Researcher: The target is a bacterial HEPN domain-containing protein: MTSPLENLAGSSGPLSAEPPDKKEVAGLLRSGLARLADAHSDALSLESRFDLAYNAAHALSLAALRRAGYRARHRYIVFQVLPHTLGLGPEVWRVLAKAHDLRNLAEYEGHVEVDRRLVNDVIAACERVSDALER

The starting nanobody, numbered sequentially along its chain, is: DVQLVESGGGLVQAGGSLRLSCAASGFTFSDYDMYWGRQAPGKGREWVSGILDGTGSTAYASSVKGRFTISRDNAKNTLYLQMNNLKPEDTALYYCARRDYEAGYPPSSYWGQGTQVTVSS

Folding the sequences together gives this model.
């Protein structure tokens, strides 16, 4: 039986097969967790917290994919495949996909004015990714 | 058929206000994120603001934050943009858009035809 990730890893697919690299995965985990911790700071602007939480979620989701033996061909795919890498459903990956989209839509630098609820939702989604990685 | 029809544009002096509406039909409005975008003469499309389906969370381009307010009325299938303290650089054709994440990435958009806003100095 071919896994969903194997189905996405073809010459024209959004993933490519690549053995895990333990140092790369450890680095992504360290970076993602540090950004997630920083995103909790009420001393930072909502926009800074949004950027930290988004980048934390990306690093952690990429760590999960790389641990599974695949490389992403674009940033967005790491969120779409969370059901297959960490067993996380649309209540998590859609939040992160929307955050990615808003960041891209706002301007080339990813600067976007966001409300507190959106920041909290992205942080919560990122925490779900972090928790799933421990298992 | 999906339809998005914008209205409420017009000519206004700098410092003035307008309220844009976008009437939606042909889909379950409350299930979708809705965006406003604009296109000034001779320029590409610029995203202005978005409002998310679930929480109603909002996001704004930095150029309009504090002046524009996006809202939606799911009972009326209508998206709104309240534009205050308008400036000449806000002159553009304004579009509403339905954002669709189910089609994969990049997300697809269905755009309305637009409503013209002209801000005179």
């Amino acid at each position: 039986m071919t896994s969903p990730l194997e189905n996405l890893a073809g010459s024209s697919g959004p993933l490519s097969a690549e053995p895990p690299d333990k140092k790369e995965v450890a680095g992504l985990l360290r970076s993602g967790l540090a950004r997630l911790a920083d995103a909790h700071s009420d001393a930072l602007s909502l926009e800074s917290r949004f950027d930290l939480a988004y980048n934390a979620a990306h690093a952690l989701s990429l760590a999960a994919l790389r641990r599974a033996g695949y490389r992403a061909r674009h940033r967005y795919i790491v969120f779409q495949v969370l059901p297959h890498t960490l067993g996380l459903g649309p209540e998590v990956w859609r939040v992160l996909a929307k955050a990615h989209d808003l960041r891209n839509l706002a301007e080339y630098e990813g600067h976007v004015e966001v409300d507190r609820r959106l920041v909290n939702d992205v942080i919560a989604a990122c925490e779900r990714v972090s928790d799933a990685l421990e298992r | 058929d999906v339809q998005l029809v914008e209205s409420g544009g017009g000519l206004v002096q700098a410092g003035g206000s307008l309220r844009l509406s976008c009437a939606a039909s042909g889909f379950t409005f409350s299930d979708y994120d809705m965006y406003w975008g604009r296109q000034a003469p001779g320029k590409g499309r610029e995203w202005v603001s978005g409002i998310l389906d679930g929480t109603g969370s909002t996001a704004y381009a930095s150029s309009v934050k504090g002046r524009f307010t996006i809202s939606r009325d799911n009972a009326k299938n209508t998206l709104y943009l309240q534009m205050n303290n308008l400036k000449p650089e806000d002159t553009a054709l304004y579009y509403c858009a339905r954002r669709d994440y189910e089609a994969g990435y990049p997300p697809s958009s269905y755009w309305g035809q637009g409503t013209q806003v002209t801000v005179s100095s």

Modeller: Every structure and change in binding discussed here is predicted, not measured.

Researcher: What do the binder replacements D33→E in CDR1 and D53→Y in CDR2 do?

Modeller: The design ranks far lower, so the start remains the parent. Both aspartates form salt bridges with target K98. Lengthening one and removing the other's charge may disrupt that pairing, but the variant has no reliable placement to inspect.

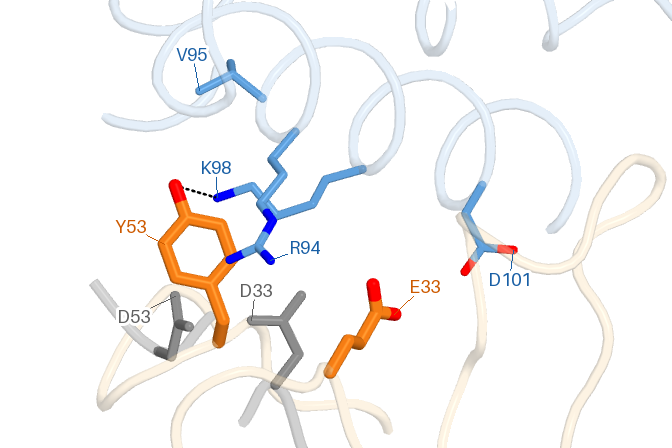
Binder D33→E and D53→Y near target K98 and D101, with old side chains gray, new ones orange and target residues blue. Only one of the repeated predictions is pictured each time, with dashes for its possible hydrogen bonds; the discussion ignores those that don't recur across predictions.

Researcher: What about S57→T in CDR2 with G104→S in CDR3?

Modeller: That ranks far below the parent, where S57 rests against target L118 and G104 grazes target Q80. Both replacements add a little bulk, but the new binding mode is uncertain, and the old contacts don't explain such a drop.

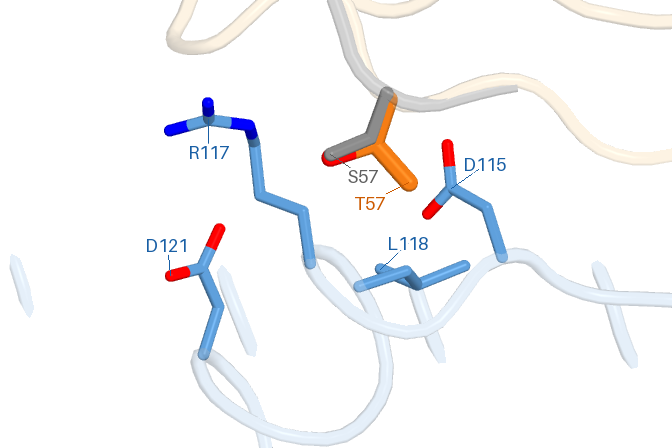
Binder S57→T, overlaid on the parent's pose, near target D115, R117 and L118.

Researcher: And A59→D in CDR2 with Y105→V in CDR3?

Modeller: Much lower again, without a dependable pose. In the parent, A59 touches target L102, while Y105 lies against target Y76 and H100 and hydrogen-bonds to H100 and N104. A charge beside leucine is plausibly costly, though either replacement could be responsible.

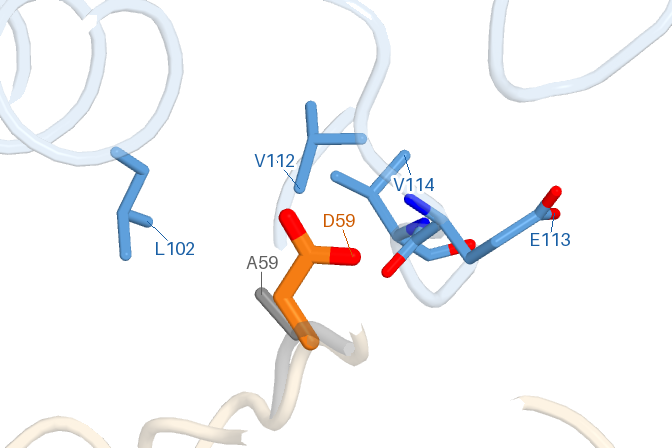
Binder A59→D, overlaid on the parent's pose, near target L102 and V112.

Researcher: How does T55→R in CDR2 fare with Y105→R?

Modeller: It ranks higher and becomes the parent. R55 forms a salt bridge with target D121 and a backbone hydrogen bond to R117, despite their like charges. R105 trades the tyrosine's contacts for a backbone bond to target Q80. Binder G104 also bonds to Q80, and P106 meets target Y76. Neither replacement can be credited alone.

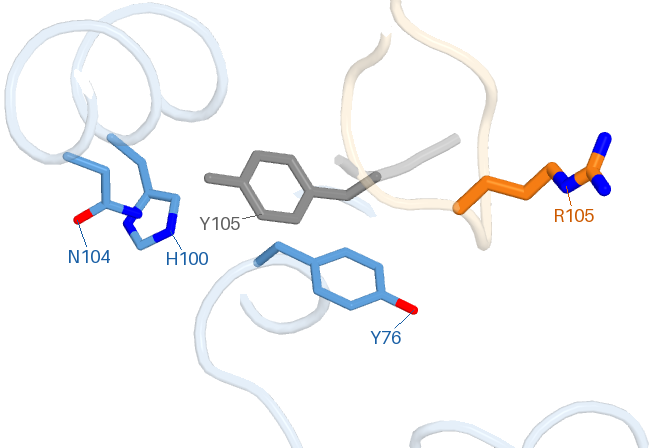
Binder Y105→R near target Y76, H100 and N104.

Researcher: What happens with Y101→R, R105→S and P106→A, all in CDR3?

Modeller: The variant ranks far lower and cannot be placed with confidence. The parent's Y101 lies against target A97, K98 and D101, hydrogen-bonding to D101. Losing that ring, or the proline against target Y76, may matter, but this round cannot separate the three replacements.

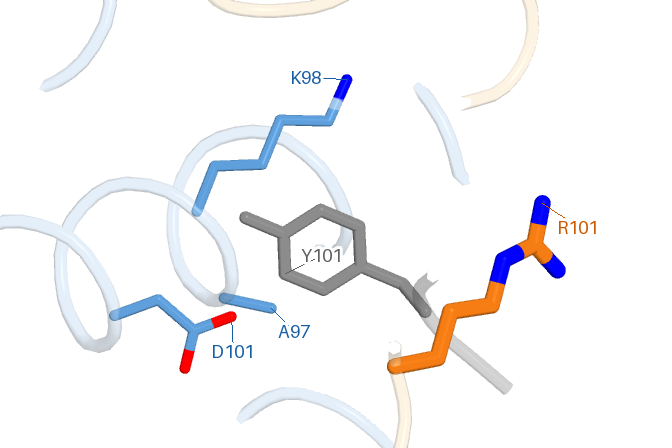
Binder Y101→R near target A97, K98 and D101.

Researcher: And R55→T with R105→Q?

Modeller: This pair ranks lower, so both arginines stay. T55 still contacts target R117 but lacks the bridge to D121, while Q105 keeps the backbone bond to target Q80. The bridge is the visible loss, which doesn't establish it as the cause.

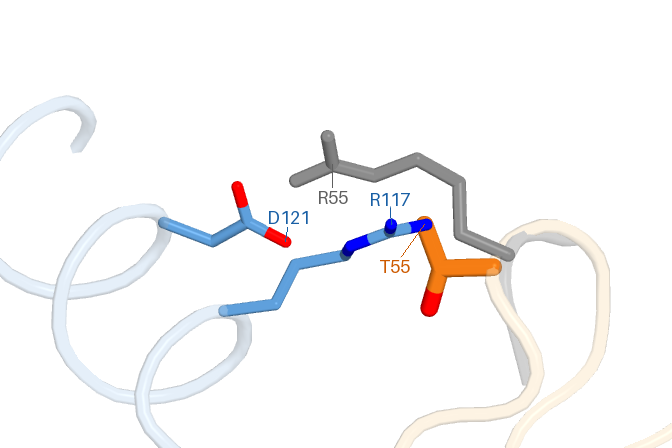
Binder R55→T near target R117 and D121.

Researcher: What about one replacement in each CDR: D33→S, G56→S and A103→L?

Modeller: Together they rank higher, giving a new parent. Where alanine only skimmed target Q80, L103 reaches P83 and W93, nonpolar partners that suit leucine. S33 gives up the bridge to target K98, and S56 makes little contact. The binder shifts: its L52 meets target L102 and L118, its Y35 switches its hydrogen bond from target D101 to the L102 backbone, and its W47 loses some packing. The new hydrophobic contacts may outweigh the losses.

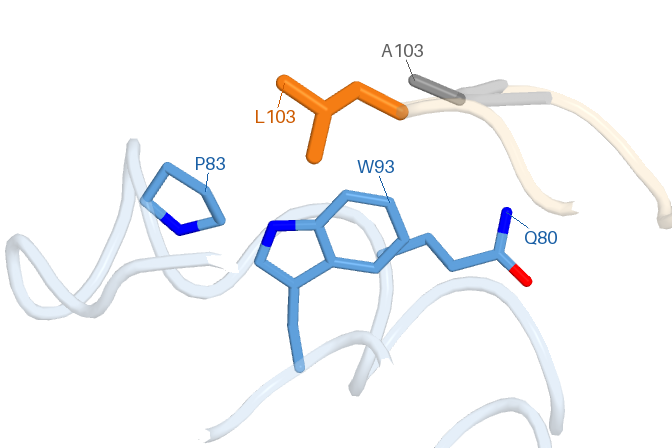
Binder A103→L near target Q80, P83 and W93.

Researcher: How do Y101→F and E102→D in CDR3 compare?

Modeller: They rank about level with the parent, which is kept. F101 preserves the ring's packing without its hydrogen bond to target D101, and D102 retains the backbone bond to target Q80. The hydroxyl seems dispensable here, perhaps because binder Y35 now bonds to D101.

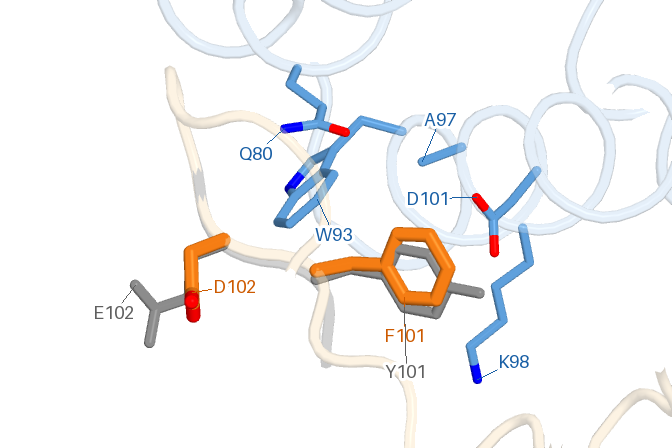
Binder Y101→F and E102→D near target Q80, A97, K98 and D101.

Researcher: And G50→M in CDR2 with R99→Q in CDR3?

Modeller: The result ranks far lower. Methionine presses on target K98 and L102, where glycine made scant contact, and Q99 reduces the salt bridge with target D101 to a hydrogen bond. The pose moves, and binder Y35 loses its hold on target L102 and L105. Added bulk, lost charge or both could be responsible.

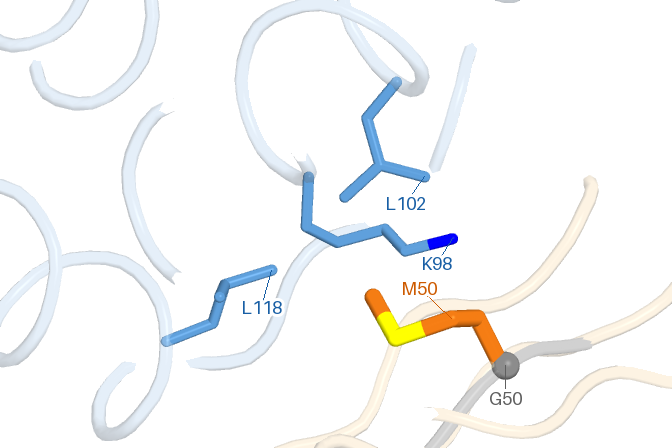
Binder G50→M near target K98, L102 and L118, with the parent overlaid on the new pose.

Researcher: What comes of A59→V with Y101→L?

Modeller: A much lower rank. V59 keeps target L102 and V112 but loses L105. L101 gains a backbone bond to target R94 but loses D101, and binder S57 parts from target D115 and L118. Branched side chains may fit poorly where a methyl group and a flat ring sat.

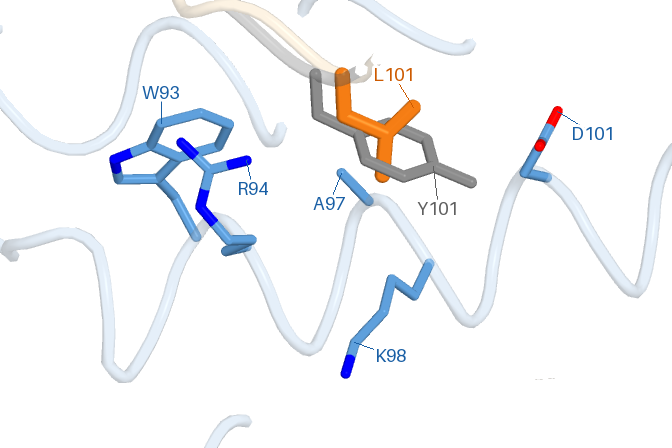
Binder Y101→L near target R94, A97, K98 and D101.

Researcher: What about S33→K and Y35→W in CDR1?

Modeller: They rank far lower, with no trustworthy pose. The parent's Y35 bonds to the backbone of target L102 and leans on L105. Tryptophan is larger and lacks the hydroxyl, while lysine might repel target K98; both explanations are conjecture.

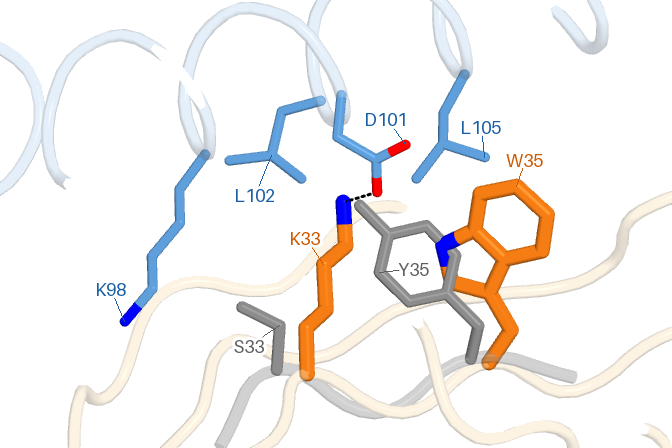
Binder S33→K and Y35→W near target K98, L102 and L105.

Researcher: And L52→W, T58→Y and A59→M in CDR2?

Modeller: This round also ranks far below the parent. W52 exchanges target L102 for K98, and Y58 touches target L118 but loses the backbone pairing with E113. M59 keeps alanine's partners, yet binder Y35 and S57 lose hydrogen bonds. The combined bulk may keep the loop from seating closely.

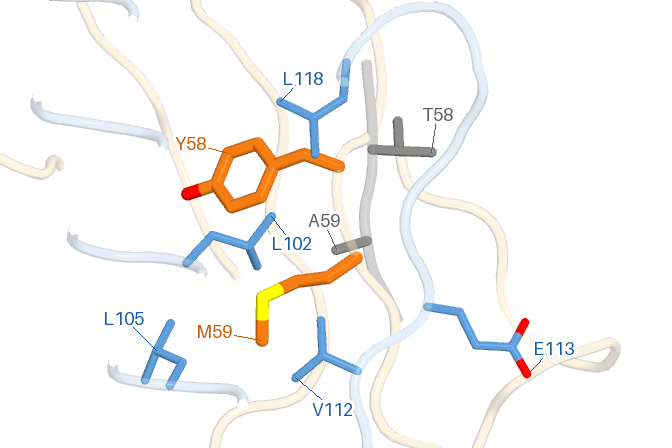
Binder T58→Y and A59→M near target L102, V112, E113 and L118, with the parent overlaid on the new pose.

Researcher: How does Y101→L fare with P107→N in CDR3?

Modeller: It ranks far lower. L101 touches target R94 and A97 but leaves K98 and D101. N107 replaces proline's packing on target D101 with hydrogen bonds to it and Q80. Both rounds with leucine at 101 drop sharply, suggesting that the ring matters, though neither isolates it.

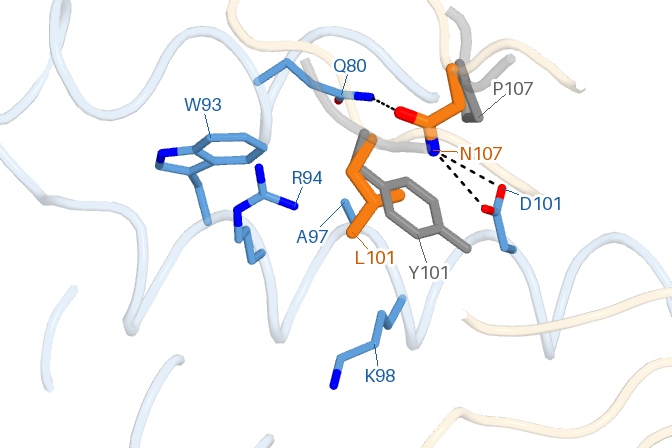
Binder Y101→L and P107→N near target Q80, R94, A97 and D101.

Researcher: And Y35→K with Y101→W?

Modeller: Far lower, and the binder's placement is unresolved. Lysine puts a charge where tyrosine met the nonpolar target L105, and tryptophan may be too large for the site beside target A97 and K98. Either could account for the drop.

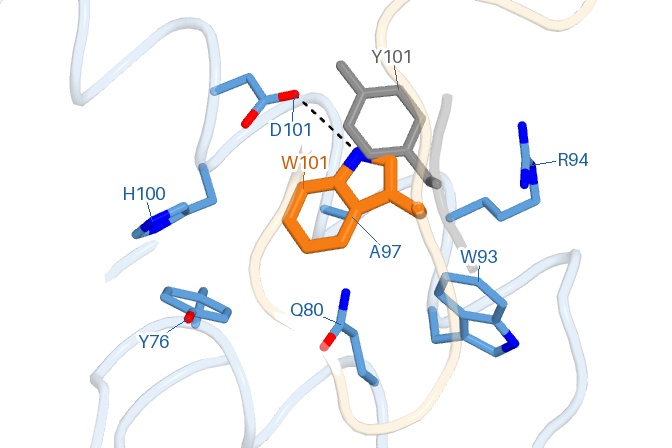
Binder Y101→W near target W93, A97 and D101.

Researcher: What does R55→T do alongside G104→D?

Modeller: That design ranks higher and becomes the parent. D104 keeps glycine's backbone pairing with target Q80, adds packing against L8 and H84, and hydrogen-bonds to H84, a suitable partner for a carboxylate. T55 gives up the bridge to target D121 but rests on R117 and L118, with no like charge beside R117. Since R55→T also appeared in a lower-ranked pair, D104 is the likelier contributor, although the parents differ.

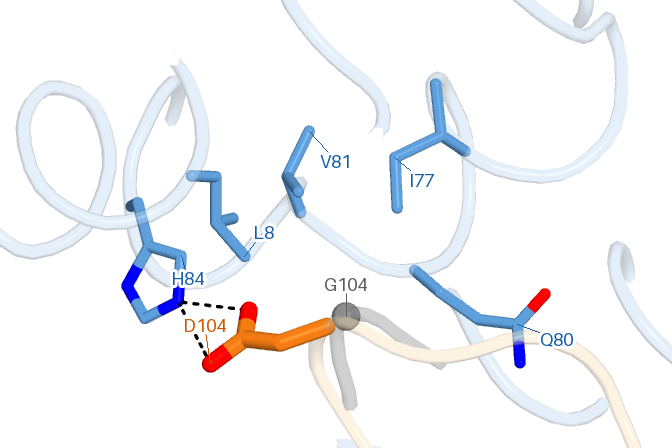
Binder G104→D near target L8, Q80 and H84.

Researcher: Which design is best overall?

Modeller: This one, which carries D33→S, G56→S, A103→L, G104→D and Y105→R. It ranks far above the start, with a confidently predicted interface: DVQLVESGGGLVQAGGSLRLSCAASGFTFSDYSMYWGRQAPGKGREWVSGILDGTSSTAYASSVKGRFTISRDNAKNTLYLQMNNLKPEDTALYYCARRDYELDRPPSSYWGQGTQVTVSS

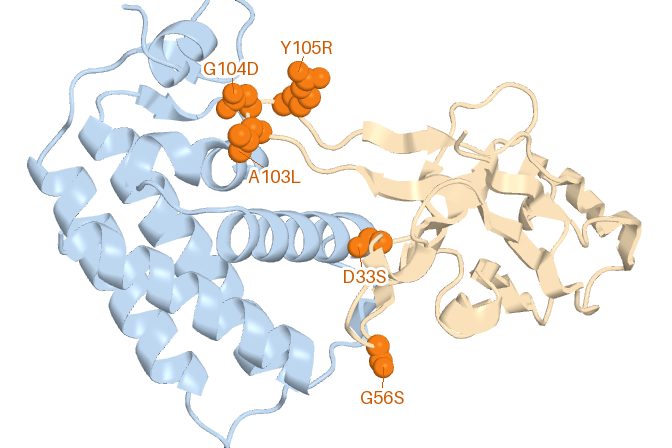
The final complex, with the target pale blue, the binder pale orange and side chains that differ from the start as orange spheres.

Researcher: What does this target want from a binder?

Modeller: The predictions favor nonpolar cover for target L102, L105, V112 and L118, supplied by binder Y35, W47, L52 and a small A59. Alongside, binder T58 and framework Y60 pair backbone to backbone with target E113 and H111, and the small, polar S56 and S57 bond to target D115. Charges are matched by binder D53 at target K98 and binder R99 at target D101.

In CDR3, they favor tyrosine or phenylalanine at 101, leucine at 103 against target P83 and W93, aspartate at 104 beside target H84, and backbone bonds to target Q80. They disfavor designs that crowd CDR2, put charge at binder 35 or 59, or carry leucine, arginine or tryptophan at binder 101. Because every round combines replacements, these single-position preferences remain inferences.